The starting design was an 83-residue minibinder set against a peptidase inhibitor of family I36 from Kibdelosporangium. All structures and binding effects described here were computed, not measured.

Target sequence: MRRTAIKIASTFAVAGAMTAALQAPAAASQLPSGLNFWSGVLTGLSQNYAEVPAGCTQIPFGARSLSNQTPTDILLYQTGDCSGFAWTFPATELRNFNFDGKSFKAA

Starting design: GSEMYKLYKLKVKDENGKIHSLLLNAESEESVEMKAETLKTIYGLELVSYDELDEEVSEDYGPIFIIRRDKKTGEYKVTHYLQ

This is the structural model for those sequences.
């Protein structure tokens, strides 16, 4: 039988340092741009695209999570050739999903 | 085979100091901390704490999380779907 355990990460001290560092709008500009895919939930194999490529692009693994930090919505497919059903993932979205994404293109 | 995953509830702080709750599955506490580093790198969400829930899950049957930034307000919105 497993027990619920509460862990406190050391990031609380970092949050205090953020406040002391005069948090400005430029902190939002430090977020990485581009489109990212992961084979796991924010972990595992990864692939980055600085911008959404033209046409259909095959992901070199089955993606289970993504971050779309581009201005372009994308269509994600379970096939490797952008055929079949497409899932729309809008700009600014970070999420996981319960299928393997294998190809994508601009919406 | 499937890897054994556990369910975690994370509390993360955004750049405005607001705390959000996030459910995700992970293999271990070390994996939670690696995923948290990705959240910090990608969205500036810093891990405050996490709680391991007494439940085993898999990647295919864990929670779905969605994080978006509202373009009009700049606010982060975190939602979950349980499967």
């Amino acid at each position: 039988m497993r027990r619920t355990a509460i862990k406190i990460a050391s990031t609380f001290a970092v949050a205090g340092a953020m406040t002391a560092a005069l948090q400005a709008p430029a902190a939002a500009s430090q977020l990485p741009s581009g489109l990212n895919f992961w084979s796991g939930v924010l972990t595992g194999l990864s692939q980055n695209y600085a911008e959404v490529p033209a046409g259909c692009t095959q992901i070199p693994f089955g993606a289970r999570s993504l971050s779309n930090q581009t201005p372009t919505d994308i269509l994600l497919y379970q096939t490797g050739d952008c055929s079949g059903f497409a899932w729309t993932f809008p700009a600014t979205e970070l999420r996981n999903f319960n299928f393997d994404g294998k190809s994508f293109k601009a919406a | 085979g499937s890897e054994m995953y556990k369910l975690y509830k994370l509390k993360v702080k955004d750049e405005n100091g607001k705390i959000h709750s996030l459910l995700l599955n992970a293999e271990s506490e070390e994996s939670v901390e690696m995923k948290a580093e990705t959240l910090k790198t990608i969205y500036g969400l810093e891990l405050v704490s996490y709680d391991e829930l007494d439940e085993e899950v898999s990647e295919d049957y864990g929670p779905i999380f969605i994080i978006r930034r509202d373009k009009k307000t700049g606010e982060y919105k975190v939602t979950h779907y349980l499967q």

The binder's fifth strand ran along target T92 to F97, with backbone hydrogen bonds from I67 to target L94 and from F65 to target N96. Its helix lay against target W38, V41, L42 and T43, and Y50 in its third strand paired with target K7. Salt bridges joined E29 to target K7, D60 to target R64 and R68 to target E93.

Residues belong to the binder unless labelled as the target's. Each variant was built on the best design so far, called the reference.

## Variant 1

With E46I+D54K+R68Y+R69N, the predicted verdict for binding was severe impairment, and the complex could not be modelled with confidence. In the reference, D54 lay against target R2, R68 paired with target E93, and R69 bonded through its backbone to target T92; E46 only grazed target T11. Putting a positive charge near an arginine and removing a salt bridge could both have hurt, but the mutations were not separated.

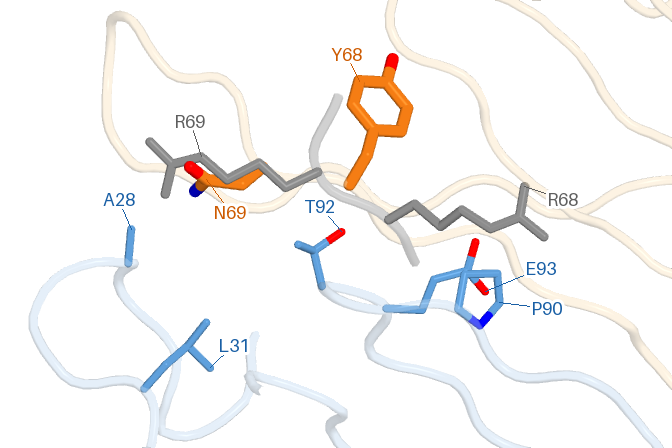
R68Y and R69N near target P90, T92 and E93, with old side chains gray, new ones orange and target residues blue. Here and below, any dashes link polar atoms that lie close in one sampled model; some don't hold up in repeat predictions, and the text doesn't count them.

## Variant 2

Predicted binding with E15W+P63S fell sharply, leaving no reliable pose. Both sites were in loops: E15 had touched target A28, and the backbone of P63 had bonded to target N96. Tryptophan may have been too bulky, or serine may have loosened the approach to the fifth strand.

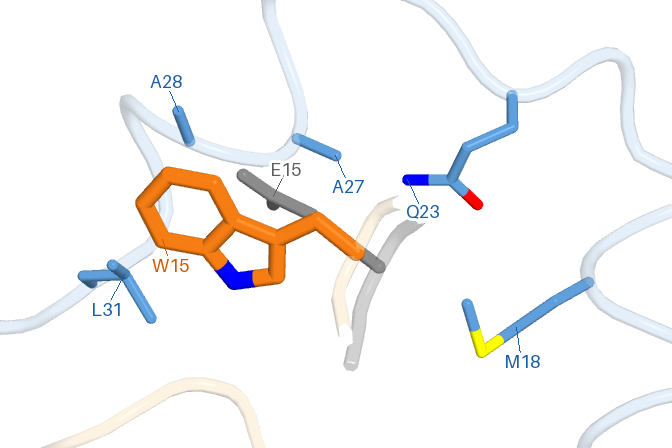
E15W, laid onto the reference pose, near target A27, A28 and L31.

## Variant 3

For N25D+G62A+I64A+I66L, the modelled interface bound far worse. In the fifth strand, I64 had rested on target N96 and F97, whereas alanine scarcely reached N96. L66 kept its predecessor's contacts with target E93 and R95, and positions 25 and 62 had little contact before or after. The helix also lost some of its hold on target L42. Lost packing was a plausible cause, though no one mutation could be blamed.

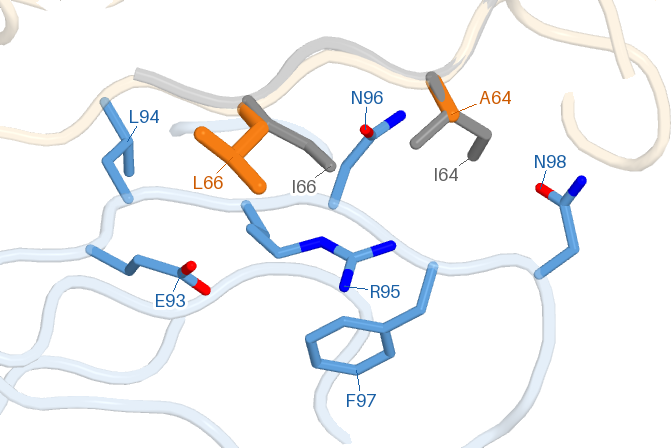
I64A and I66L beside target E93, R95, N96 and F97.

## Variant 4

Versus the reference, Y76E was predicted to be a much weaker binder, with no dependable placement. Y76, in the sixth strand, had only brushed target L31, so its contacts did not explain the loss. Replacing an aromatic ring with a charge may have disturbed the binder's own fold.

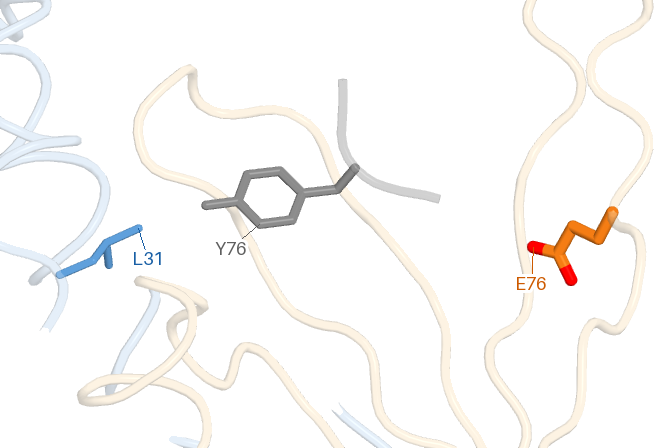
Y76E, laid onto the reference pose, near target L31.

## Variant 5

When K35E+L39V+D60G+R68K was introduced, the computed result was a large impairment and an uncertain pose. K35 and L39 had held the helix against target L42, while D60 and R68 had paired with target R64 and E93. Charge reversal, a shorter hydrophobic side chain and the loss of an acid were all possible causes. Even lysine, which kept the charge at 68, has less reach than arginine.

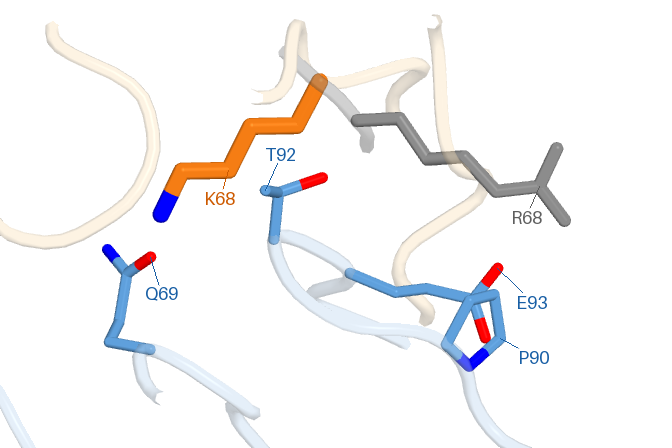
R68K, laid onto the reference pose, near target T92 and E93.

## Variant 6

With E29W+G44L+L47V+F65Y, predicted binding dropped steeply, and no convincing complex emerged. E29 had formed the salt bridge to target K7, L47 had touched target A9, and G44 had skimmed target L31. F65 had nestled among target V41, L42 and L94 to N96, a partly hydrophobic site where an added hydroxyl might fit poorly. Its share of the loss was unknown.

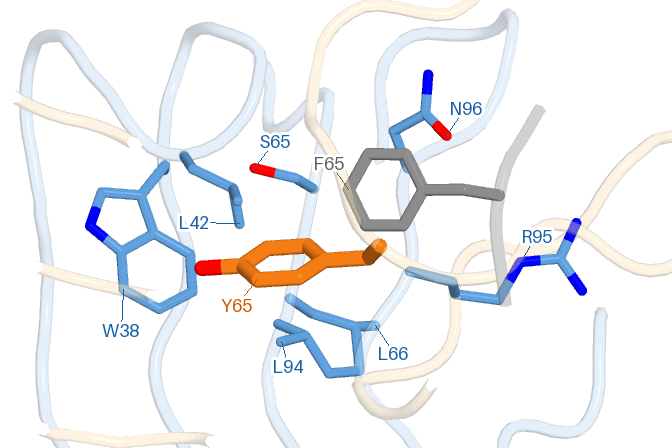
F65Y, laid onto the reference pose, near target L42, L94, R95 and N96.

## Variant 7

The I67F interface was expected to bind far worse and could not be positioned reliably. I67 had met target L94 through both backbone and side chain. Phenylalanine is also hydrophobic, so the likely problem was shape: a large ring may have crowded the paired strands where a compact, branched side chain had fitted.

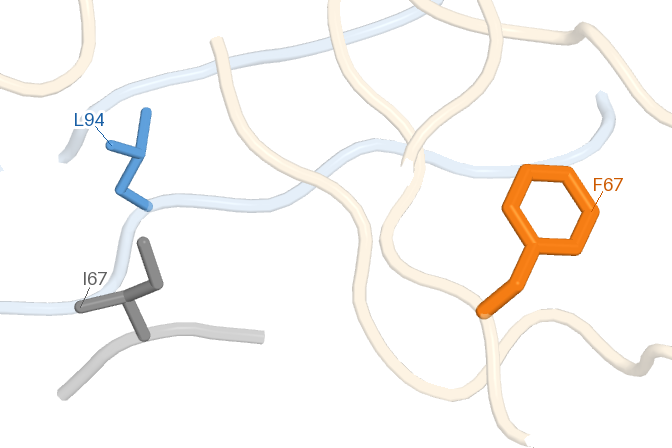
I67F, laid onto the reference pose, beside target L94.

## Variant 8

Compared with the reference, L39N was much the weaker binder in the prediction, and its pose was unresolved. L39, on the helix, had pressed against target L42. Asparagine is similar in size but polar, which suggested that this spot needed hydrocarbon rather than an amide with no hydrogen-bonding partner.

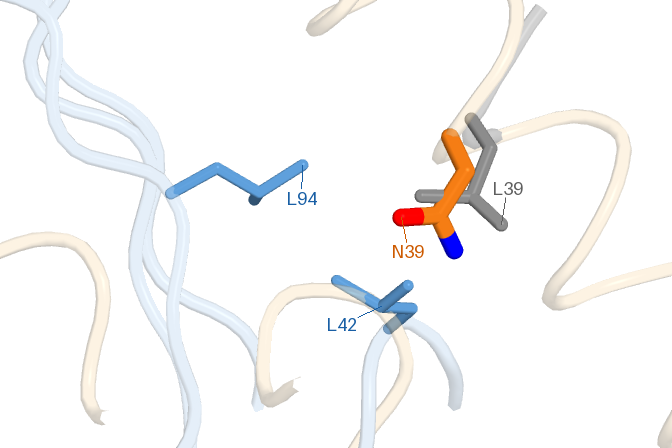
L39N, laid onto the reference pose, near target L42 and L94.

## Variant 9

For E52D+F65N, the predicted verdict was heavy impairment, again without a trustworthy pose. E52, in the third strand, had only light contact with target R2 to A5. F65 had packed extensively, including against target L42 and L94, so exchanging its ring for a small amide seemed the likelier cause.

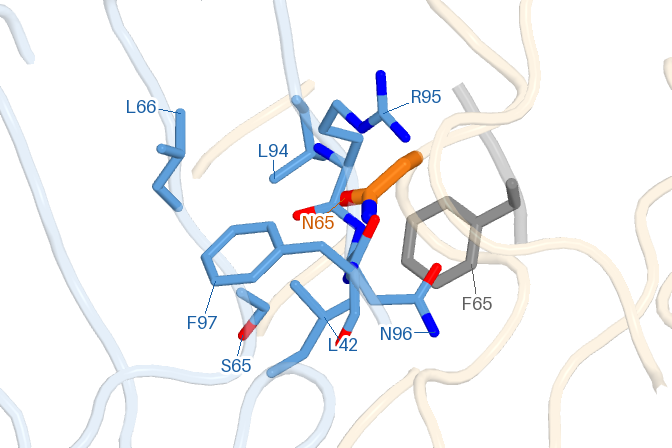
F65N, laid onto the reference pose, near target L42, L94 and N96.

## Variant 10

Computed binding with E59Q+D60F+I64V+R68F went far down, and the binder's placement was uncertain. The mutations removed the charges that had paired with target R64 and E93, and shortened the side chain lying on target N96 and F97. E59 had made no lasting contact. Losing both salt bridges offered a reasonable but unproven explanation.

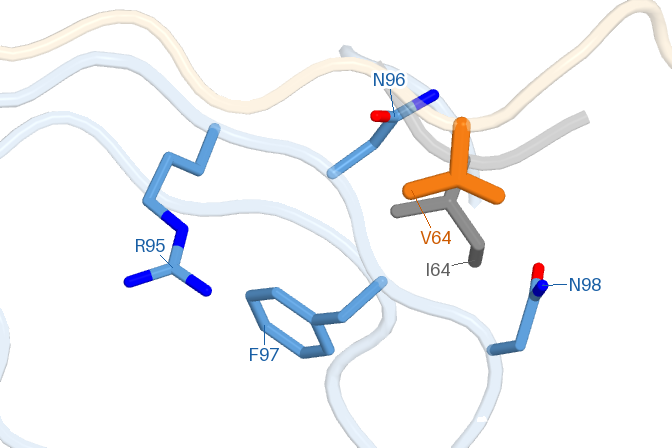
I64V beside target R95, N96 and F97.

## Variant 11

For E52D alone, the modelled interface bound better. The shorter acid gave up its faint contact with target R2 to A5. Elsewhere, K35 gained a hydrogen bond to target T43, while Y50 and D54 lost packing on target K7 and R2. These shifts did not clearly explain the gain, but the result pointed to F65N as the harmful mutation in variant 9. E52D was carried into the new reference.

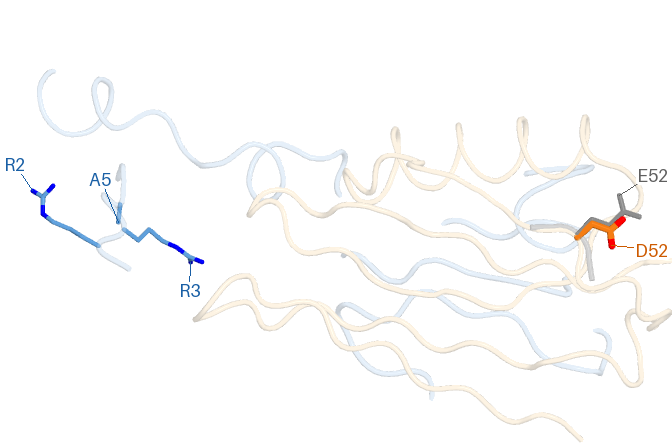
E52D near target R2, R3 and A5.

## Variant 12

Versus that reference, Y43H+D51E was predicted to be the stronger binder. On the helix, histidine kept the tyrosine's packing on target Q69 and L94 and its hydrogen bond to the backbone of target T92, but not the bonds to target E93 and L94. In the third strand, the longer E51 reached target I6, where aspartate had made no stable contact. E15 and R69 also gained hydrogen bonds to target S29. A smaller ring or the added reach may have helped, and both mutations were kept.

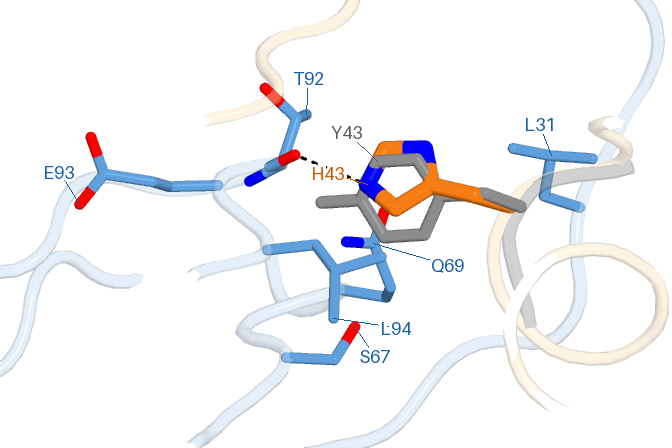
Y43H near target Q69, T92 and L94, with the previous binder laid onto the new pose.

## Variant 13

When E15K+E59R was introduced, the predicted verdict was essentially no change. K15 lost the glutamate's hydrogen bonds to target S29. R59 packed on target R64, which E59 had barely reached, but brought like charges together. The helix traded contacts with target W38 and L42 for others with target Q30 and Q69. Gains and losses may have cancelled, and the reference stood.

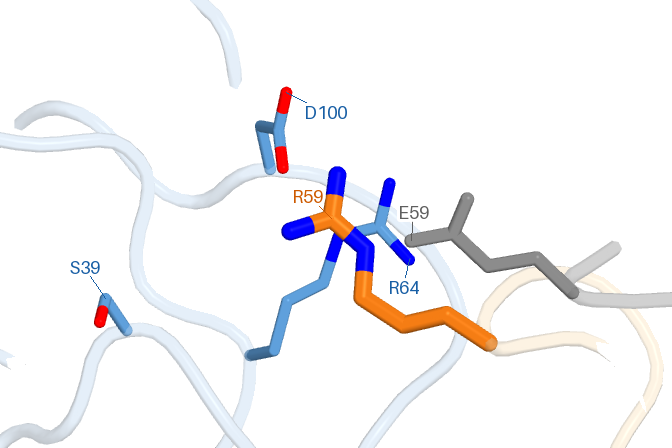
E59R near target S39, R64 and D100.

## Variant 14

With E15W+D60W+F65Y+R69N, predicted binding plunged, and no pose was credible. E15 and R69 had bonded to target S29, D60 had paired with target R64, and F65 had occupied the site by target L42 and L94. E15W, F65Y and R69N had each appeared in an earlier poorly scoring variant, but never alone, so the blame remained undivided.

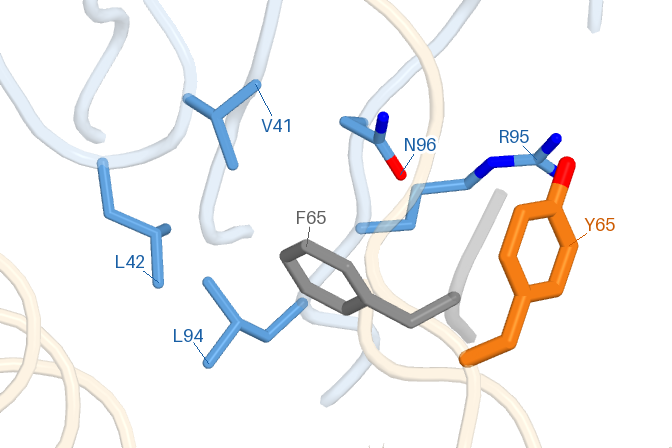
F65Y, laid onto the reference pose, near target V41, L42 and L94.

## Variant 15

For R69M+Q83L, the computed interface bound much worse. M69 kept the backbone bond to target T92 and packed on that residue, but lost the arginine's contacts with target S29 and L31. At the C-terminus, L83 could touch target N98 but lost the glutamine's hydrogen bond to it. E15 and K35 also lost bonds to target S29 and T43. Nonpolar contact apparently did not compensate for polar bonding at one or both mutated sites.

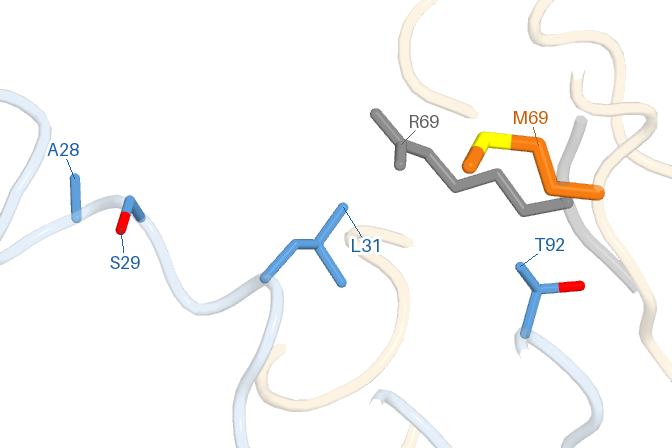
R69M near target S29, L31 and T92.

## Variant 16

Against the reference, N25P+T41A+Y50F+Y61N was the stronger binder in the prediction. F50 preserved the backbone pairing and packing with target K7, suggesting that the hydroxyl was dispensable. Positions 25 and 41 still only skimmed target V41 and P32, and position 61 still had no persistent contact.

Elsewhere, Y5 gained packing and a hydrogen bond to the backbone of target V41, and I42 packed on target Q69, while E15 and K35 lost their bonds to target S29 and T43. The benefit may therefore have come indirectly, from how the binder sat. All four mutations were carried forward.

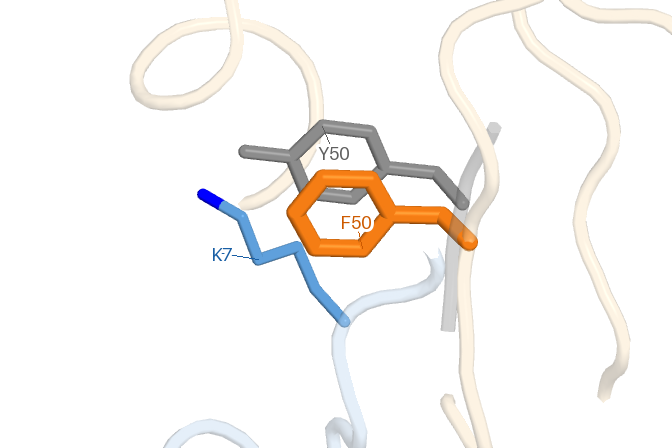
Y50F beside target K7.

## Variant 17

With S21P+S28N, the predicted verdict was little or no change. Neither position 21, in the second strand, nor position 28, in a loop, engaged the target before or after, which probably explained the tolerance. F65 lost its packing on target L94, with no clear net cost. The reference was retained.

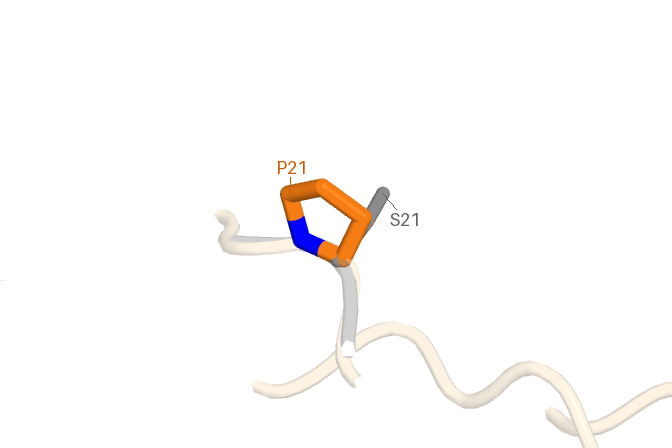
S21P, with the previous binder laid onto the new pose and no target residue near enough to draw.

## The final design

Variant 16 was the best overall, carrying N25P+T41A+Y43H+Y50F+D51E+E52D+Y61N. It was predicted to bind far better than the starting design, with a confidently modelled interface.

Final design: GSEMYKLYKLKVKDENGKIHSLLLPAESEESVEMKAETLKAIHGLELVSFEDLDEEVSEDNGPIFIIRRDKKTGEYKVTHYLQ

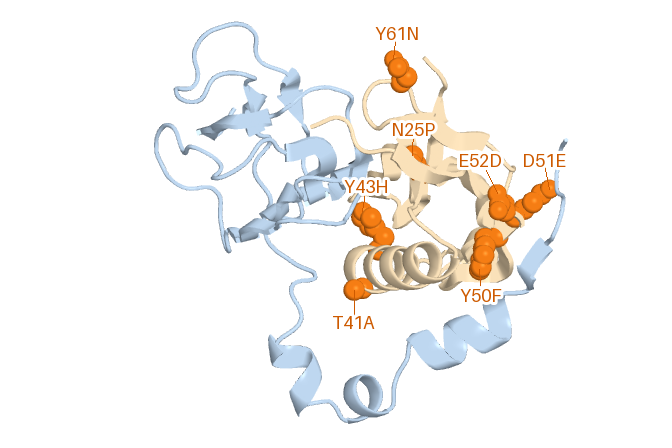
The final complex, with the target pale blue, the binder pale orange and side chains that differ from the start as orange spheres.

The predictions favored a binder that paired with two target strands: its fifth strand along target T92 to N96, and V48 to F50 along target K7 to A9. The hydrophobic center called for phenylalanine at 65, a compact branched side chain at 67 against target L94, and leucine at 39, which had started against target L42. Around it, I64 covered target N96 and F97, while Y5 and K35 held target V41. Histidine at 43 and glutamate at 51, tested only together, met target T92 and I6.

The best model also matched charges, with acids at 29 for target K7 and at 59 and 60 for target R64, and arginine at 68 for target E93. The clearest things to avoid were a polar amide at 39 or 65, a bulky ring at 67 and an acid in place of Y76. On the less certain evidence of combined mutations, the predictions also favored keeping D60, I64, R68, R69 and Q83.